User: The target is holo-[acyl-carrier-protein] synthase from Paenibacillaceae.

Target sequence: MIYGIGHDVLDIDRISALMEGRLRDKFIERVLTAREIELSHCRGRKLPEYVAGRFSAKEAIVKALGCGIGSILGFTDIEIVPDGLGKPEVRLSAEAWSRLGLPKGHNYKIHLTITHERRLASAFAVVEQQSQL

Starting nanobody, numbered sequentially along the chain: QVQLQESGGGLVQPGGSLRLSCAASGFISGDDIMSWVRQAPGKGLEVVSDILSALGLTYYADSVRGRFTISRDNAKNTLYLQMNSLKPEDTAVYYCAKLQFDPSGRLTTYRGPGTQVTVSS

The predicted pose of the binder on its target:
């Protein structure tokens, strides 16, 4: 059963400008988990594109869950790492699922795709509620 | 166009406190970076603090960290700078600024006329 759908698009140049300023490190730490930061180290000049993709993806995910980024679910409560085929895999902590009022988080699957096209980062998220029995 | 107007400056003794306000007329997005910038007599501009309220991010210059607090009241469209433990070297004209991204991704800065802060015995 589809629980929700979310979409987000943003201008990568806005992320680039922010990452060239005094708020760069705090912005990265606010948006990315420690593991996502570690995975970003090889991006070089593509780092703004990577960060923009994660930002857009996390916005899409919280829209699909029916909340915004805030006290219920922050950017670092959502972790996006590639699986063995390079597909983005989404994980939320048990505490995050509980704050959402969905304490059986294992019953939900979050499907995600991220696309970069020139100056835009775009993400689609589908939250599927899986059958219990 | 955004117009910015600072207030709350004045004369204060060392160790005292002041709260600066910046009233904005016009649209300010939570995605815009708002700043306090100061210019001491005979010196260049120094960025004191930034806020990006959409993400709850703040920056403080080392010279003011732990003493100054930037905040924003979205309902009143007002930016604040709480200045505690003031020192003579904090004497300056304080400006409120807005950094706005245009559609091409370029940064544009809007600035108010400033308010004088004087810290003296």
């Amino acid at each position: 059963m589809i629980y929700g759908i979310g979409h987000d698009v943003l201008d990568i140049d806005r992320i680039s400008a922010l990452m060239e300023g005094r708020l760069r490190d705090k912005f990265i730490e606010r948006v990315l988990t420690a593991r996502e930061i570690e995975l970003s180290h090889c991006r070089g000049r593509k780092l703004p594109e990577y960060v923009a993709g994660r930002f857009s993806a996390k916005e899409a995910i919280v829209k699909a869950l029916g909340c915004g980024i805030g006290s219920i679910l922050g950017f670092t409560d959502i972790e996006i790492v590639p699986d063995g085929l390079g597909k983005p895999e989404v994980r939320l902590s048990a505490e995050a699922w509980s704050r959402l009022g969905l304490p059986k988080g294992h019953n939900y699957k979050i499907h995600l795709t991220i696309t970069h096209e020139r100056r835009l980062a775009s993400a689609f998220a589908v939250v599927e509620q899986q059958s219990q029995l | 166009q955004v117009q910015l107007q600072e207030s709350g400056g004045g004369l204060v003794q060392p160790g005292g406190s002041l709260r600066l306000s910046c009233a904005a007329s016009g649209f300010i997005s939570g995605d815009d970076i708002m700043s306090w910038v100061r210019q001491a007599p005979g010196k260049g501009l120094e960025v004191v603090s930034d806020i990006l309220s959409a993400l709850g991010l703040t920056y403080y210059a080392d010279s003011v960290r732990g003493r100054f607090t930037i905040s924003r009241d979205n309902a009143k469209n007002t930016l604040y700078l709480q200045m505690n433990s003031l020192k003579p070297e904090d004497t300056a004209v304080y400006y409120c600024a807005k950094l706005q991204f245009d559609p091409s991704g370029r940064l544009t800065t809007y600035r108010g006329p400033g308010t004088q802060v004087t810290v003296s015995s």

Reply: All structures and binding effects here are computed estimates that only experiments could confirm.

User: What happens in the first trial, with tryptophan in place of the binder's Asp50?

Reply: Predicted binding is much weaker, so the starting design remains the baseline. Asp50, in CDR2, forms a salt bridge with target Arg22. The variant cannot be placed reliably on the target, but tryptophan removes the negative charge and adds a bulky ring, and either could be costly.

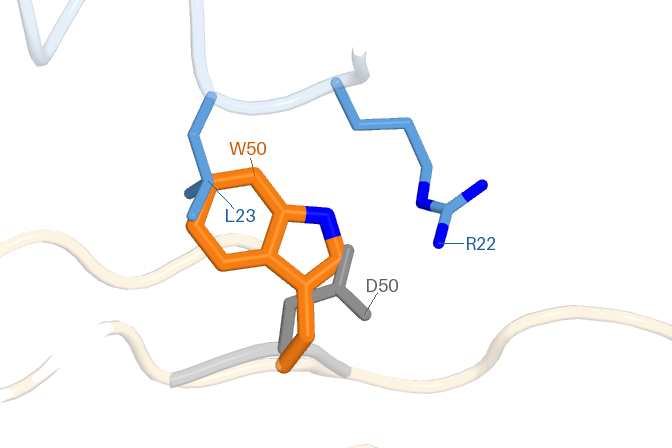
Tryptophan (orange) in place of Asp50 (gray), overlaid on the baseline pose, with target Arg22 and Leu23 in blue. Throughout, dashed lines are the polar contacts of just the one model drawn; the text goes by what most predictions agree on, which may be fewer bonds.

User: And asparagine in place of Leu55?

Reply: This change is predicted to destabilize the complex and is dropped. The binder's Leu55, in CDR2, rests against target Phe27, Phe55 and Phe75 and makes a backbone hydrogen bond to Arg30. Asparagine's position is uncertain, though a polar amide probably suits that aromatic cluster poorly.

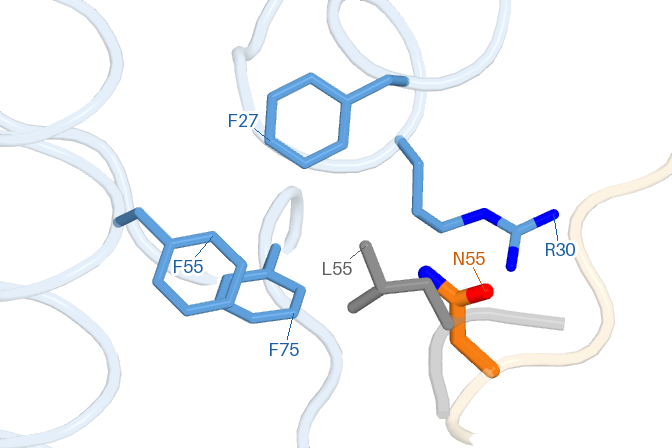
Asparagine in place of Leu55, overlaid on the baseline pose, with target Phe27, Arg30, Phe55 and Phe75.

User: What about leucine in place of Ile33?

Reply: The variant is predicted to bind far more weakly, so isoleucine stays. Ile33, in CDR1, lies against target Leu23, while the leucine variant has no dependable pose. The two side chains share size and hydrophobicity, which suggests that the position of the branch matters.

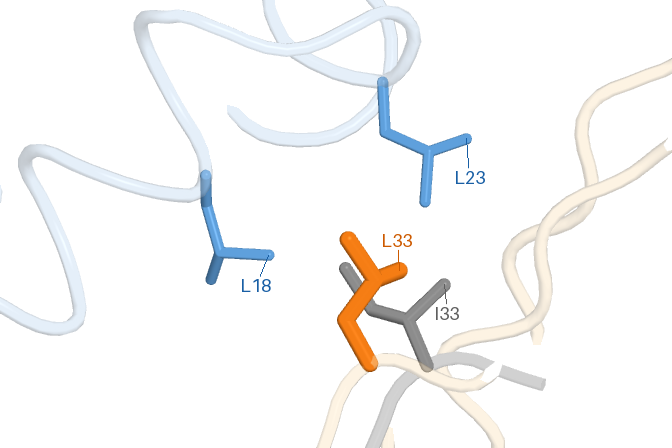
Leucine in place of Ile33, with target Leu18 and Leu23.

User: How does leucine in place of Phe101 fare?

Reply: Predicted binding is stronger, and this becomes the baseline. In CDR3, Phe101 contacts target Arg14 and Ala17, whereas leucine contacts Asp13 and Arg14. A smaller hydrophobic side chain may settle more easily against this helix.

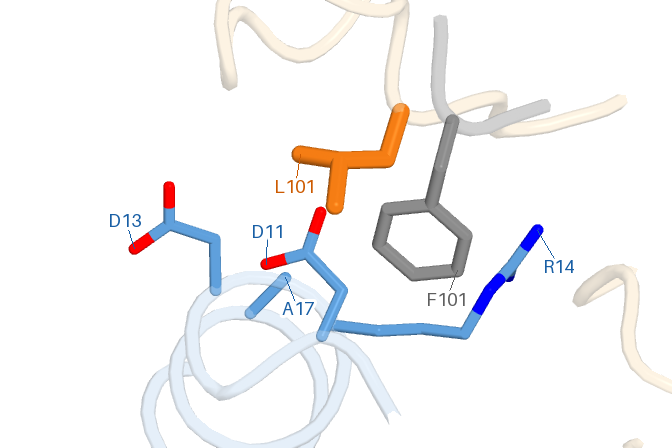
Leucine in place of Phe101, with target Asp11, Asp13, Arg14 and Ala17.

User: What about glutamine in place of Asp50, together with valine in place of Leu107?

Reply: The pair is predicted to destabilize the complex greatly, and neither change is kept. In the baseline, Asp50 pairs with target Arg22, and Leu107 in CDR3 touches target Ala17. No trustworthy arrangement emerges for the variant. Losing the charge is a plausible cause, but the shorter valine may contribute.

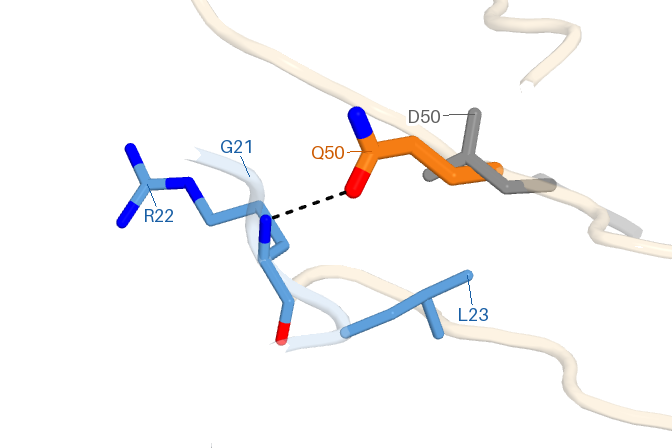
Glutamine in place of Asp50, with target Gly21, Arg22 and Leu23.

User: And methionine in place of Asp31?

Reply: This design is predicted to bind more tightly and becomes the baseline. Asp31, in CDR1, forms a salt bridge with target Arg14 in the starting design but only grazes it once Leu101 is present. Methionine packs against both Arg14 and Phe55 of the target, so its flexible, nonpolar chain seems to make better use of the site. The binder's Leu101 also trades target Arg14 for Ser16 and Ala17.

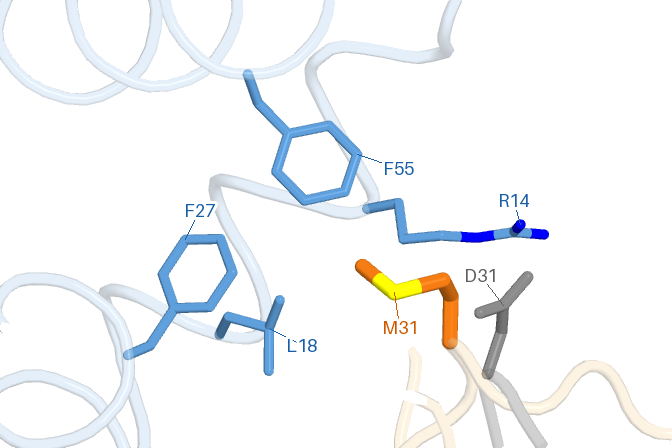
Methionine in place of Asp31, with target Arg14, Leu18, Phe27 and Phe55.

User: What does aspartate in place of Leu57 do?

Reply: It makes predicted binding much weaker, so leucine stays. Leu57, in CDR2, nestles against target Leu23, Lys26 and Phe27. The variant's placement is unresolved, but a charge in this largely nonpolar patch is probably costly, even with a lysine nearby.

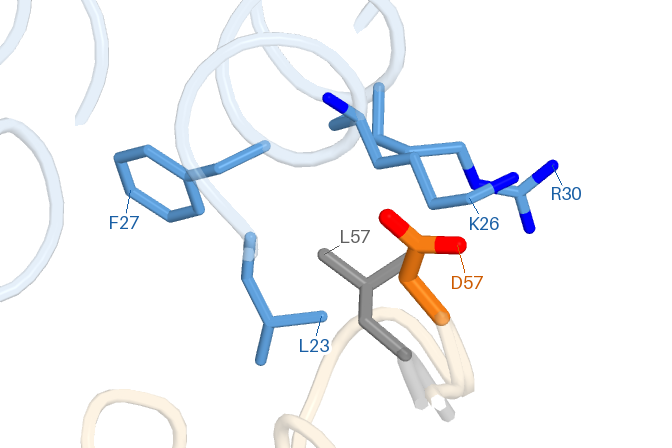
Aspartate in place of Leu57, with target Leu23, Lys26, Phe27 and Arg30.

User: And arginine in place of Tyr59?

Reply: The nanobody is predicted to bind far more weakly, and the baseline stands. Tyr59, in CDR2, leans on target Arg22. Without a reliable model of the new contacts, repulsion from target Arg22 and Lys26 is only a likely explanation.

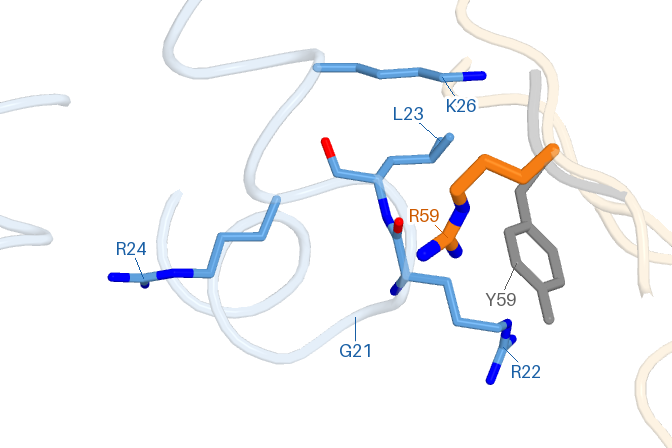
Arginine in place of Tyr59, overlaid on the baseline pose, with target Gly21, Arg22, Leu23, Arg24 and Lys26.

User: How about glutamine in place of Asp50 with tryptophan in place of Leu52?

Reply: Predicted binding is far weaker, and both changes are discarded. Baseline Asp50 bridges to target Arg22 and touches Leu23, while its CDR2 neighbor Leu52 meets target Leu18. The variant finds no convincing pose. Lost charge, added bulk or both could be responsible.

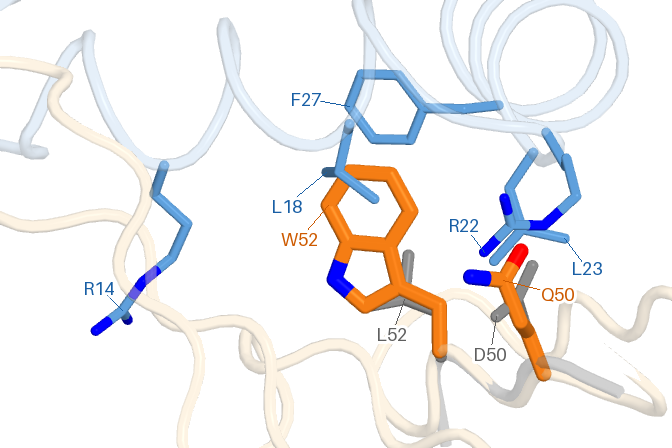
Tryptophan in place of Leu52 and glutamine in place of Asp50, overlaid on the baseline pose, with target Arg14, Leu18, Arg22, Leu23 and Phe27.

User: What happens with phenylalanine in place of Ile33?

Reply: It is predicted to destabilize the complex severely and is not kept. Ile33 contacts target Leu18 in this baseline. Where the ring would sit is unclear, but the site may have little room for bulk far from the backbone, which would also fit the leucine result.

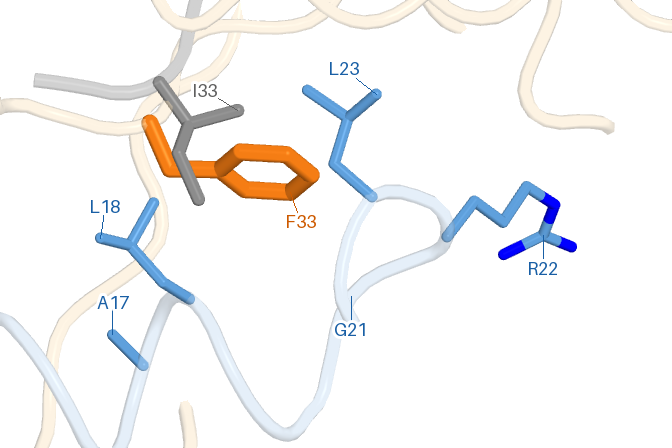
Phenylalanine in place of Ile33, with target Ala17, Leu18, Gly21, Arg22 and Leu23.

User: And tyrosine in place of Asp50?

Reply: This variant is predicted to bind much more weakly, so aspartate stays. Its geometry is uncertain, but tyrosine cannot reproduce the salt bridge to target Arg22 and may crowd Leu23. Every replacement tried here removes the charge, which points to that ion pair being important.

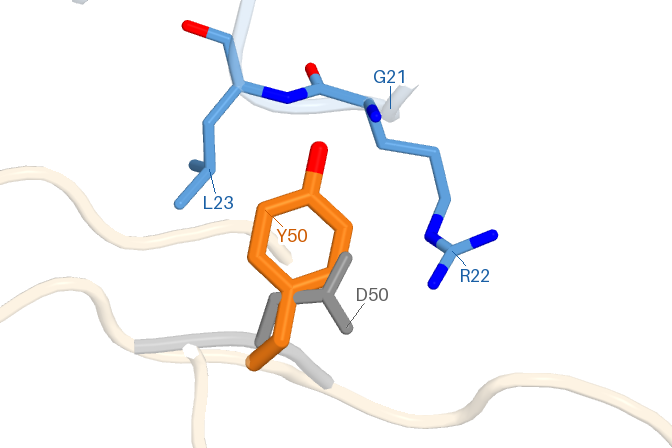
Tyrosine in place of Asp50, overlaid on the baseline pose, with target Gly21, Arg22 and Leu23.

User: What about aspartate in place of Tyr59?

Reply: Predicted binding is weaker, and the baseline holds. Aspartate keeps the contact with target Arg22 and adds a salt bridge to Lys26. Elsewhere, framework Val47 gains a backbone hydrogen bond to target Arg22, binder Leu107 reaches target Glu20, and binder Leu101 leaves target Ser16. These mostly added contacts do not explain the decline.

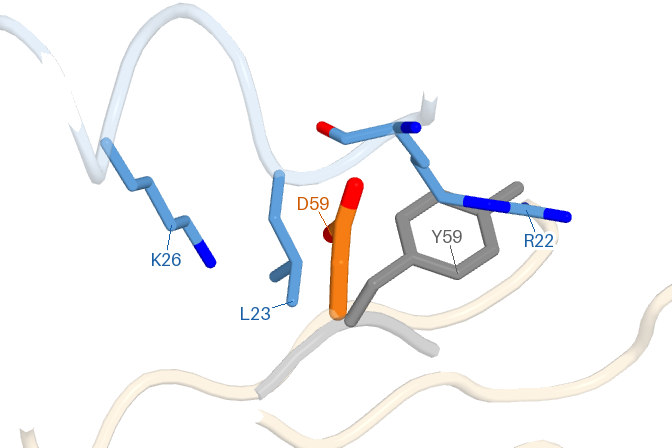
Aspartate in place of Tyr59, with target Arg22, Leu23 and Lys26.

User: How do valine in place of Ile33 and tryptophan in place of Tyr59 fare together?

Reply: They are predicted to stabilize the complex, and both enter the baseline. Valine, branched near the backbone like isoleucine, retains the contact with target Leu18. Tryptophan's broader ring covers target Leu23 as well as Arg22. Binder Met31 also gains target Phe27, and binder Leu107 gains target Glu20. Wider packing may explain the improvement, but this trial cannot separate the two changes.

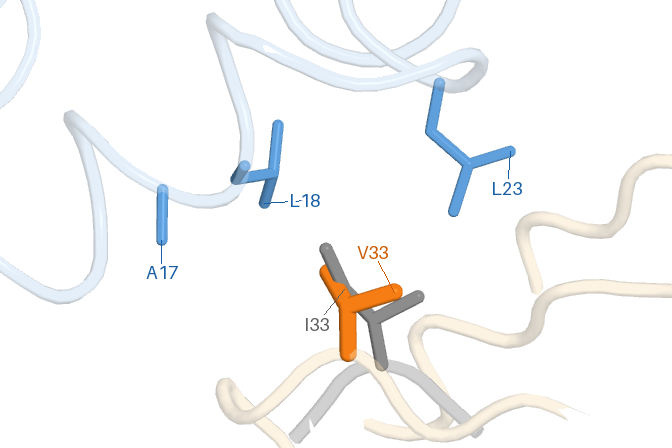
Valine in place of Ile33, with target Ala17, Leu18 and Leu23.

User: And glutamine in place of Ser29 with valine in place of Leu57?

Reply: Predicted binding is much weaker, so neither is carried forward. Position 29, in CDR1, only brushes target Arg14 either way. Valine keeps Leu57's contacts with target Leu23 and Lys26 but swaps Phe27 for Arg30. The binder's Met31, Trp59 and Leu101 lose target Phe27, Leu23 and Ala17, respectively. The interface appears to loosen, although neither change can be blamed alone.

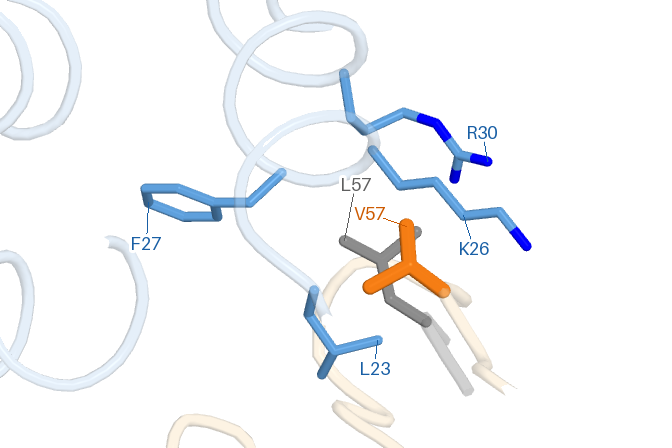
Valine in place of Leu57, with target Leu23, Lys26, Phe27 and Arg30.

User: What does glutamate in place of Trp59 do?

Reply: Predicted binding is about the same, and tryptophan stays. Glutamate still touches target Arg22 and forms a salt bridge with Lys26, while both it and binder Leu57 lose contact with target Leu23. The ion pair may offset the lost packing, perhaps because glutamate reaches more comfortably than the shorter aspartate.

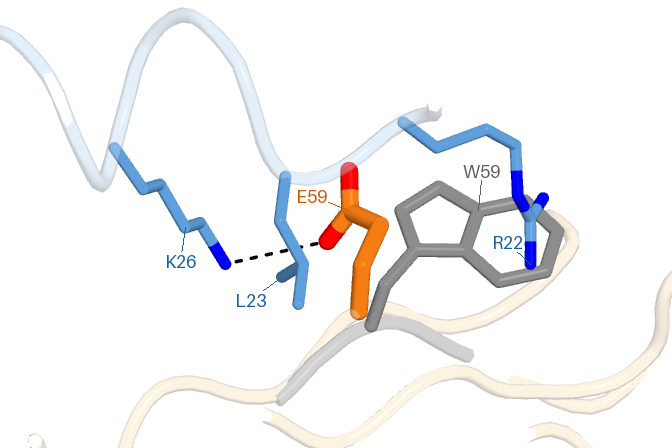
Glutamate in place of Trp59, with target Arg22, Leu23 and Lys26.

User: And alanine in place of Asp32?

Reply: It leaves predicted binding essentially unchanged, and the baseline keeps aspartate. Asp32, in CDR1, lies against target Arg14 and forms a salt bridge with it. Alanine makes no lasting contact, and binder Leu57 and Trp59 lose target Leu23. The bridge seems to add little, possibly because water competes for both charges.

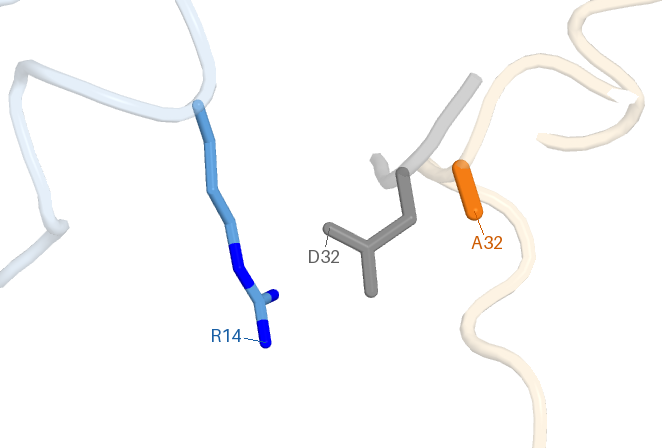
Alanine in place of Asp32, with target Arg14.

User: What about valine in place of both Ser29 and Leu55?

Reply: The design is predicted to bind far more weakly and is set aside. Val29 loses serine's faint contact with target Arg14. Val55, like leucine, meets target Phe27, Phe55 and Phe75 and keeps the backbone hydrogen bond to Arg30. Binder Leu57 gains target Arg30, and binder Trp59 loses target Leu23. Such small shifts do not account for so large a drop. Valine may fill the aromatic cluster less fully, but its effect is not isolated.

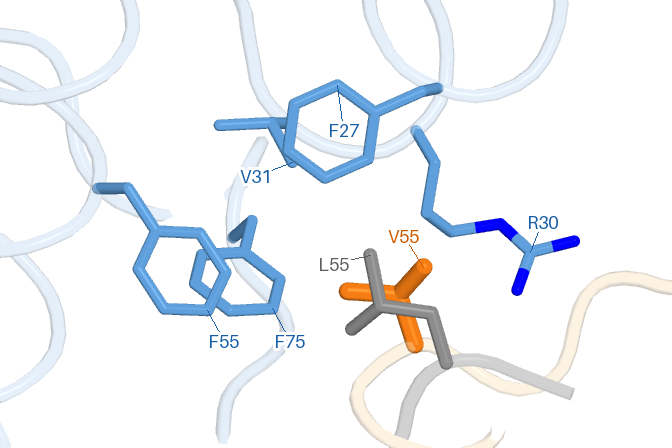
Valine in place of Leu55, with target Phe27, Arg30, Val31, Phe55 and Phe75.

User: Which design is best overall, and what does this target want from a binder?

Reply: The best carries Met31, Val33, Trp59 and Leu101. It has a confidently modelled interface and is predicted to bind much more tightly than the start.

Its sequence: QVQLQESGGGLVQPGGSLRLSCAASGFISGMDVMSWVRQAPGKGLEVVSDILSALGLTWYADSVRGRFTISRDNAKNTLYLQMNSLKPEDTAVYYCAKLQLDPSGRLTTYRGPGTQVTVSS

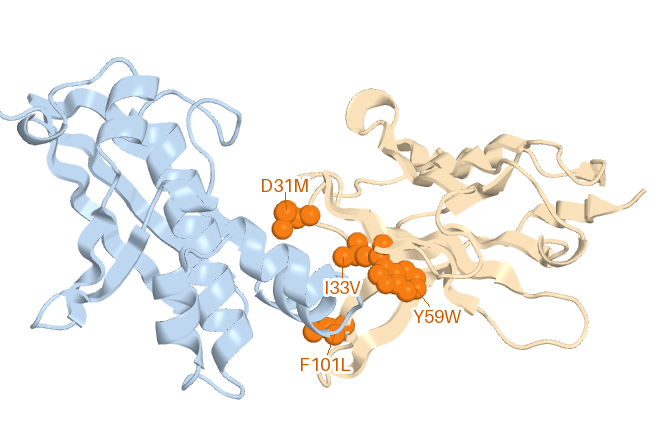
The final complex, with the target pale blue, the binder pale orange and side chains that differ from the start as orange spheres.

The predictions favor well-fitted nonpolar side chains on the target's helices, plus aspartate at binder position 50 to pair with Arg22 in a target loop. CDR2 carries much of the interface: Leu52 on target Leu18 and Phe27, Leu55 in the phenylalanine cluster, and Leu57 across target Leu23, Lys26 and Phe27.

Elsewhere on the binder, they favor methionine at 31, leucine at 101, and valine or isoleucine at 33. Tryptophan and glutamate do about equally well at 59, and the charge at 32 appears dispensable. They argue against neutral replacements at 50, leucine or phenylalanine at 33, asparagine at 55, aspartate at 57, and arginine or aspartate at 59. Valine at 55 or 57 also looks risky, though each appears only alongside a change at 29.